Student: The target is ribosomal silencing factor RsfS from Bacteroidota: MNDKTRTLTDAIVRAMQDKKAARIVSLDLGSLDGSICDTFVICNADSTTQVAAIAAGVEEGTVKELGEKPWRVQGLDNALWVAMDYGDVMVHVFQTEMRDFYRLEELWADAPATEYTSEY

The starting nanobody is: EVQLVESGGGLVKPGGSLRLSCAASGFTFSGSPMAWFRQAPGKEREFVSAIGPIDSANYADSVKGRFTISRDNAKNSLYLQMNSLRAEDTAVYYCARLTPGFGSVYELYASYWGQGTLVTVSS

Computed backbone of the complex, before any changes:
Amino acid sequence: MNDKTRTLTDAIVRAMQDKKAARIVSLDLGSLDGSICDTFVICNADSTTQVAAIAAGVEEGTVKELGEKPWRVQGLDNALWVAMDYGDVMVHVFQTEMRDFYRLEELWADAPATEYTSEY
Amino acid sequence: EVQLVESGGGLVKPGGSLRLSCAASGFTFSGSPMAWFRQAPGKEREFVSAIGPIDSANYADSVKGRFTISRDNAKNSLYLQMNSLRAEDTAVYYCARLTPGFGSVYELYASYWGQGTLVTVSS
């Protein structure tokens, strides 16, 4: 993970922690064959309102700290699974039951993972 | 250079069973998450099931309990055991390799696709 990716990932995680996101995990995907990104950052919340608030907080936080905004965002309409594309870093904010259903991180479970605290 | 070839489709009566196979080449199969998708006539392609490199599997609600995904890394093959088939399961079934990417649906992670194998469930 290079310095730019680490700096962006850290800002995303801080914004998730500030919004009280649960189960914050980053996956280091950079060595995987066919991967177009280096990192997934994944979290969840129990309500779609909180999912939307976390996604907004991530964008606000990365703009304020780094002047970085996502190139594109999907899933805000129902806020069950929101994906935010920062190029080398992909952000995933799930409603809790949707995270448990998709189990996205288990598809690449052999990638190095970092777990973050859910509180400040 | 990635090749995925589905087989095992055919005509089957409701309540019957069928086993689909997918032969993979051109990539490291054992380290790759794989999936089955299906497309019924006039509909969008939809997720059926996915399996990770460590045997974690998930299923669309419409097939859970009836379909079982599996893989054989020694043979570079992906399988779908389909039981208790219904008319609604009629579709072309596609094998796909999943790669990390962008999206909030599984279809957006499918980077390589096979040609498909037709399953028809009819009386």

Tutor: Every structure and outcome here reflects a computed picture of the interface, and none is a laboratory measurement.

Student: What does Y106L do in the first round?

Tutor: It is computed to be strongly favorable and becomes the incumbent. In the binder's CDR3, Tyr106 rests against the target's helical Tyr102 and Leu107 and hydrogen-bonds to the backbone of the former. Leucine loses that bond and only brushes target Trp81, Tyr102, Leu104 and Leu107. A smaller hydrophobic side chain may fit this patch more easily, though the contacts alone don't explain the gain.

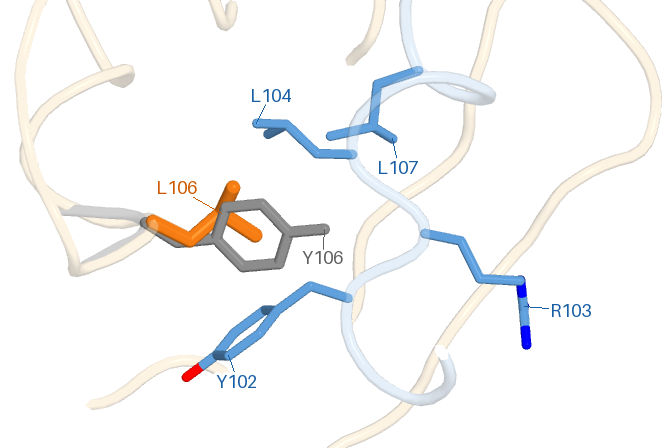
Y106L beside target Tyr102, Leu104 and Leu107, with the old side chain gray, the new one orange and target residues blue. Throughout, dashed lines are the polar contacts of just the one model drawn; the text follows the consensus of the predictions, so the two can differ.

Student: How about L98S/G101R/S104K/Y109F, all in CDR3?

Tutor: The set is computed to be strongly unfavorable, and the binder can no longer be placed reliably. In the incumbent, Ser104 hydrogen-bonds to target Gln74, Tyr109 lies against target Phe40, Trp81 and Trp108, and Leu98 and Gly101 graze hydrophobic residues. Two long, positive side chains may suit this largely nonpolar surface poorly, but no single mutation can be blamed.

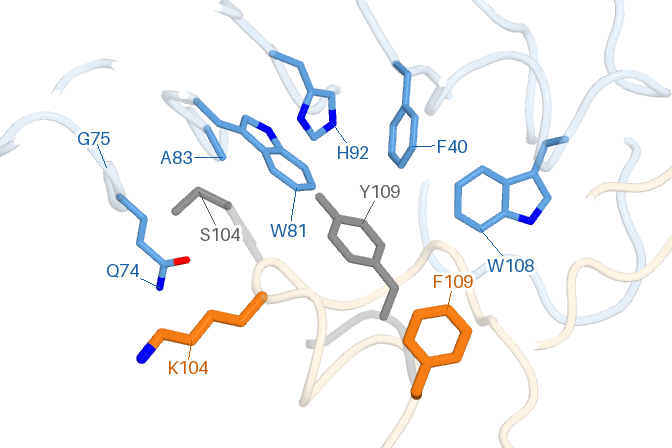
Y109F and S104K laid onto the incumbent's pose, near target Phe40, Gln74, Trp81 and Trp108.

Student: And V105S?

Tutor: This one is computed to be favorable and is carried forward. Val105 in CDR3 skims target Gln74 and Trp81, while serine keeps only the light touch on Trp81. Elsewhere, binder Arg97 gains a salt bridge with target Asp33. A position with so little contact may be better served by a small polar group.

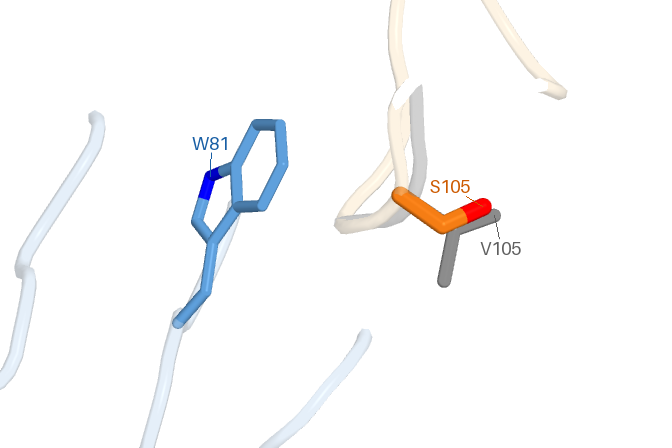
V105S next to target Trp81.

Student: What comes of P53Y/Y59E/P100V/F102E?

Tutor: Together they are computed to be highly unfavorable, leaving the binding mode uncertain. In the incumbent's CDR2, Pro53 meets target Leu107 and Tyr59 grazes target Phe101. In CDR3, Pro100 nestles among target Leu29, Ser35, Phe40 and Trp108, and Phe102 covers a broad stretch of the target's strands. Disturbing these close fits probably costs a lot, though their shares can't be separated.

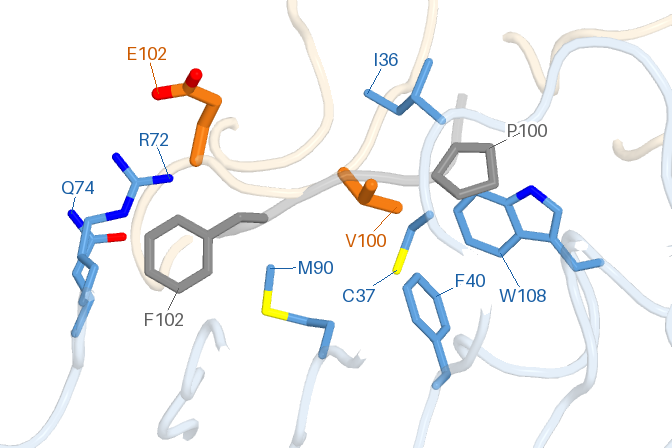
P100V and F102E with target Phe40, Arg72, Gln74, Met90 and Trp108.

Student: What about F102Q alone?

Tutor: It is computed to be very unfavorable, with no dependable placement of the binder. Binder Phe102 contacts target Arg72, Val73, Gln74, Ala83, Met84, Asp85 and Met90. Glutamine offers a flexible, polar side chain in place of a flat, nonpolar ring. Since this is the only change, it suggests that the ring anchors the interface.

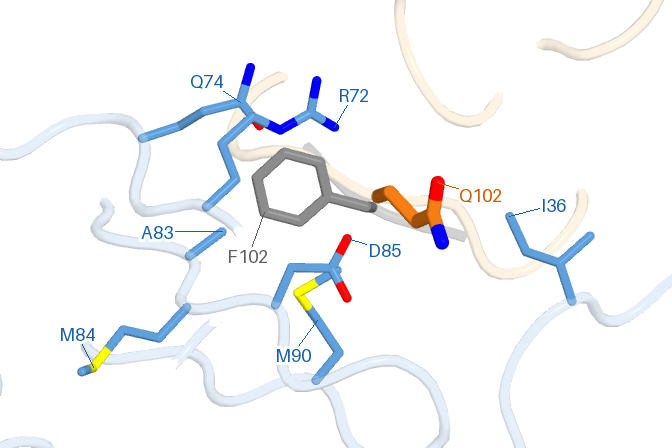
F102Q among target Arg72, Gln74, Ala83, Met84, Asp85 and Met90.

Student: How does S104L/L106K fare?

Tutor: The pair is computed to be strongly unfavorable, and the modelled complex is too uncertain to read. Binder Ser104 bonds to target Gln74 through both backbone and side chain, and leucine has no hydroxyl to offer. Binder Leu106 leans on target Tyr102, where lysine would bring charge to a hydrophobic patch. Either change could be responsible.

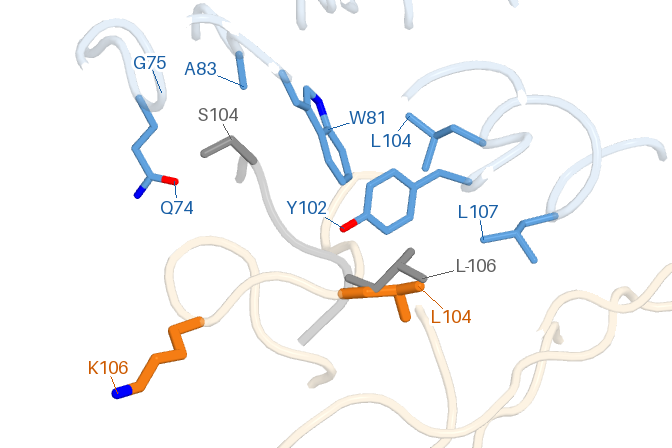
S104L and L106K laid onto the incumbent's pose, near target Gln74, Trp81, Tyr102 and Leu107.

Student: And S56L/G101K?

Tutor: That is computed to be unfavorable by a wide margin, again without a trustworthy arrangement. Ser56 in CDR2 lightly touches the target's charged Arg103 and Glu106, unlikely company for leucine. Binder Gly101 lies by target Ile36, Phe40 and Met90. Both rounds that put a long cation there go badly, which hints at a mismatch, but neither isolates it.

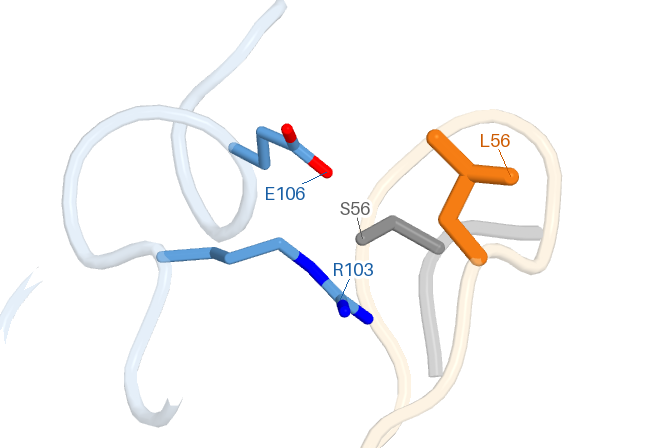
S56L laid onto the incumbent's pose, beside target Arg103 and Glu106.

Student: What happens with L98W?

Tutor: It is computed to be highly unfavorable. Leu98 in CDR3 makes only glancing contact with target Leu107 and Trp108, yet with tryptophan the binder finds no convincing position. The large indole may not fit, so light contact need not mean spare room.

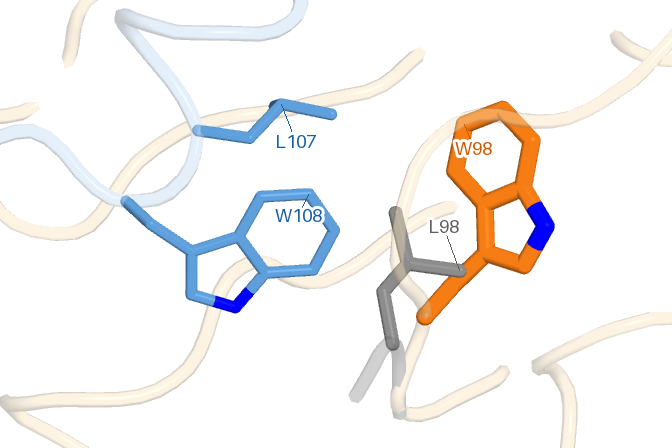
L98W laid onto the incumbent's pose, beside target Leu107 and Trp108.

Student: What does I54R/R97N do?

Tutor: This pair is computed to be favorable and gives the new incumbent. In CDR2, Arg54 keeps isoleucine's contact with target Ala109 and adds a salt bridge to Asp110 in the same loop. In CDR3, Asn97 gives up arginine's bridge to target Asp33 and has no stable partner. Binder Ser56 also settles against target Glu106, while binder Pro100 leaves target Ser35. The gains may outweigh the losses, but neither mutation can claim the credit alone.

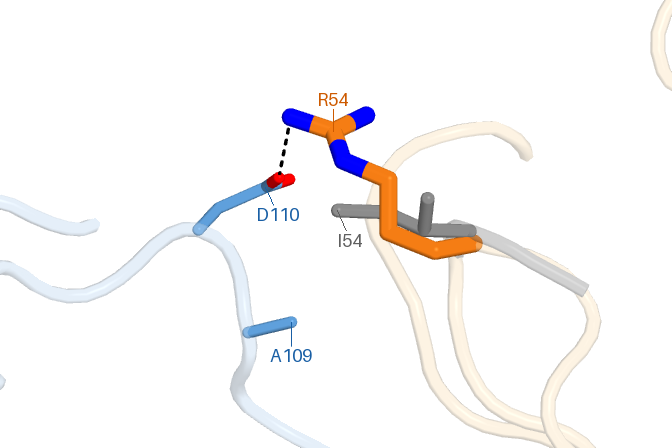
I54R beside target Ala109 and Asp110.

Student: How about N58R/G103E?

Tutor: The combination is computed to be strongly unfavorable. Asn58 in CDR2 hydrogen-bonds to the backbone of target Phe101. Arginine bonds to that of target Tyr102 instead and presses on target Arg103 and Leu107, bringing two positive charges together. In CDR3, Glu103 replaces a lightly touching glycine and bonds to target Gln74, while binder Ser104 loses a bond to that residue. Repulsion and competition are both plausible causes.

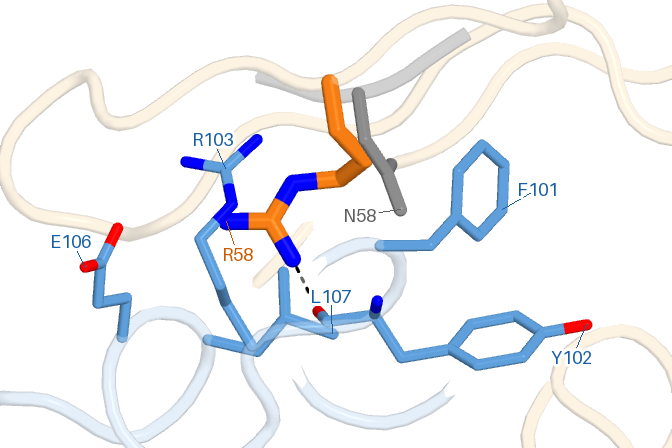
N58R near target Phe101, Tyr102, Arg103 and Leu107.

Student: And R54K?

Tutor: It is computed to be roughly neutral, so arginine stays. Lysine keeps the contact with target Ala109 but lacks the salt bridge to target Asp110. That suggests the bridge itself contributes little.

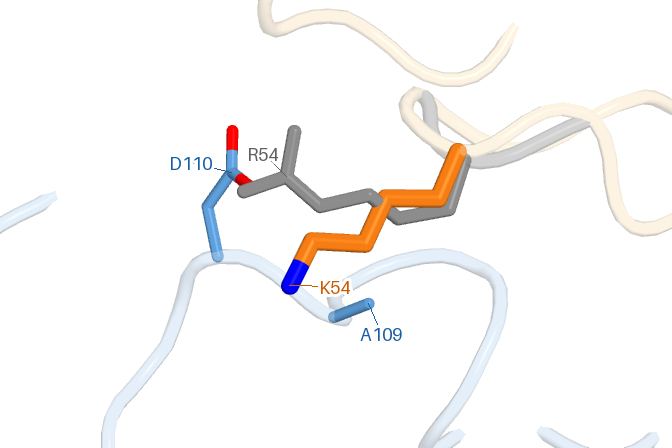
R54K beside target Ala109 and Asp110.

Student: What is the effect of S105G?

Tutor: The effect is computed to be very unfavorable. Both residues merely brush target Trp81, and binder Asn58 even gains a bond to the backbone of target Tyr102, so the contacts don't account for it. Glycine might leave CDR3 too flexible.

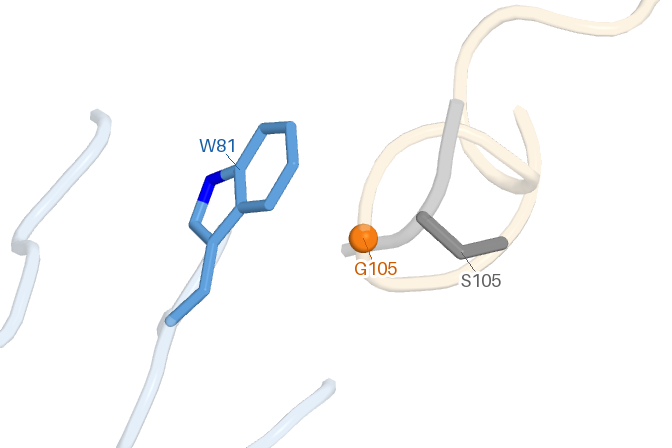
S105G next to target Trp81.

Student: What about G52W?

Tutor: That mutation is computed to be strongly unfavorable. Gly52 in CDR2 hardly reaches target Glu106 and Leu107, whereas tryptophan lies against both and against target Arg103, bonding to its backbone. However, binder Ser56 loses its hydrogen bond and packing with Glu106, and binder Arg54 loses its salt bridge. The indole may win its contacts by displacing its neighbors.

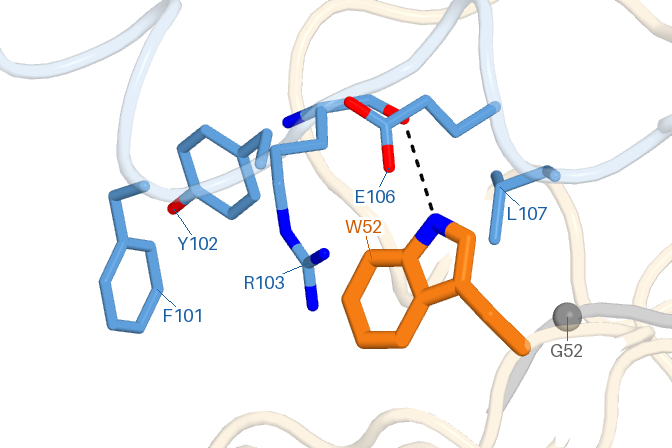
G52W near target Arg103, Glu106 and Leu107.

Student: How does G52Y/P53G/A57V/S104D turn out?

Tutor: The set is computed to be favorable and is kept. Binder Tyr52 covers target Arg103, Glu106 and Leu107 and bonds to the backbone of target Tyr102. Binder Gly53 trades proline's packing on target Leu107 and Asp110 for a backbone-to-backbone bond with Leu107, and Val57 retains alanine's backbone bond to target Arg103. Binder Asp104 still contacts target Gln74 and Trp81, but now hydrogen-bonds to the backbone of target Gly75 instead of to Gln74.

Elsewhere in the binder, Asn58 gains contact with target Phe101, and Leu98 with target Leu107 and Trp108, while Ser56 lets go of target Glu106 and Pro100 of target Phe40. Removing proline may help CDR2 accommodate a ring at 52, but the four effects aren't separable.

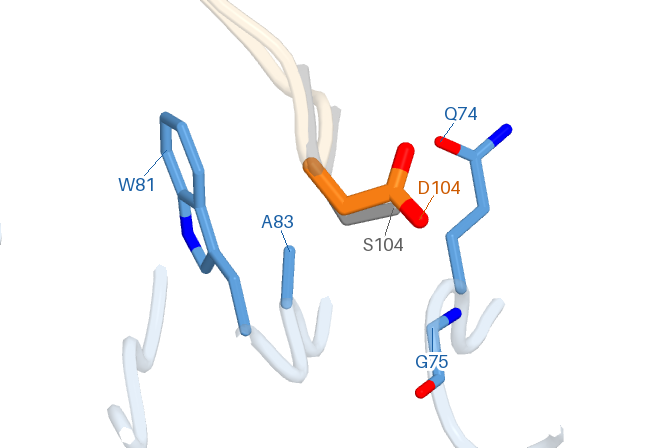
S104D with target Gln74, Gly75, Trp81 and Ala83.

Student: And G101A?

Tutor: It is computed to make little difference, and glycine stays. Both residues skim target Ile36, Phe40 and Met90, although with alanine binder Pro100 loses contact with target Ser35. A methyl group seems to be tolerated without adding anything.

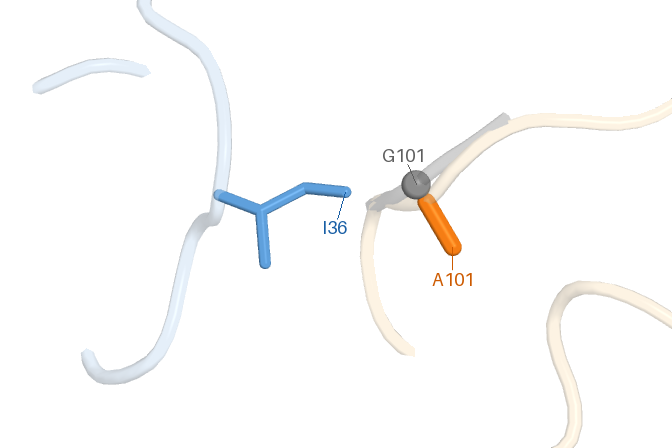
G101A next to target Ile36.

Student: Which design is best overall?

Tutor: The incumbent carrying G52Y/P53G/I54R/A57V/R97N/S104D/V105S/Y106L, which is computed to be far more favorable than the start and has a confidently predicted interface: EVQLVESGGGLVKPGGSLRLSCAASGFTFSGSPMAWFRQAPGKEREFVSAIYGRDSVNYADSVKGRFTISRDNAKNSLYLQMNSLRAEDTAVYYCANLTPGFGDSLELYASYWGQGTLVTVSS

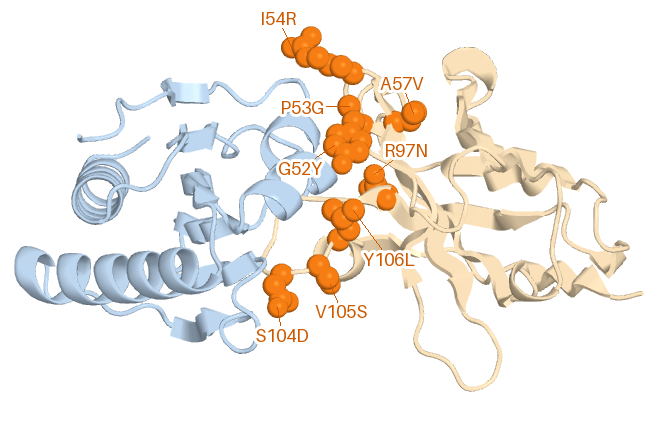
The final complex, with the target pale blue, the binder pale orange and side chains that differ from the start as orange spheres.

Student: So what does this target want from a binder?

Tutor: The predictions favor a hydrophobic core of CDR3 contacts: an aromatic Phe102 on the target's strands, Pro100 against target Leu29 and Trp108, Tyr109 among target Phe40, Trp81 and Trp108, and leucine rather than tyrosine at binder position 106. Around it, they favor a short hydrogen-bonding residue at 104 and serine at 105. In CDR2, they favor hydrogen bonds along the target's backbone from Phe101 to Leu107, with binder Tyr52 and Gly53 taken together, and accept arginine or lysine at 54.

In the binder, they disfavor glutamine at 102, glycine at 105, and a lone change to tryptophan at 52 or 98. Long positive side chains at 58, 101, 104 and 106 also look worth avoiding, though that evidence comes only from combined mutations.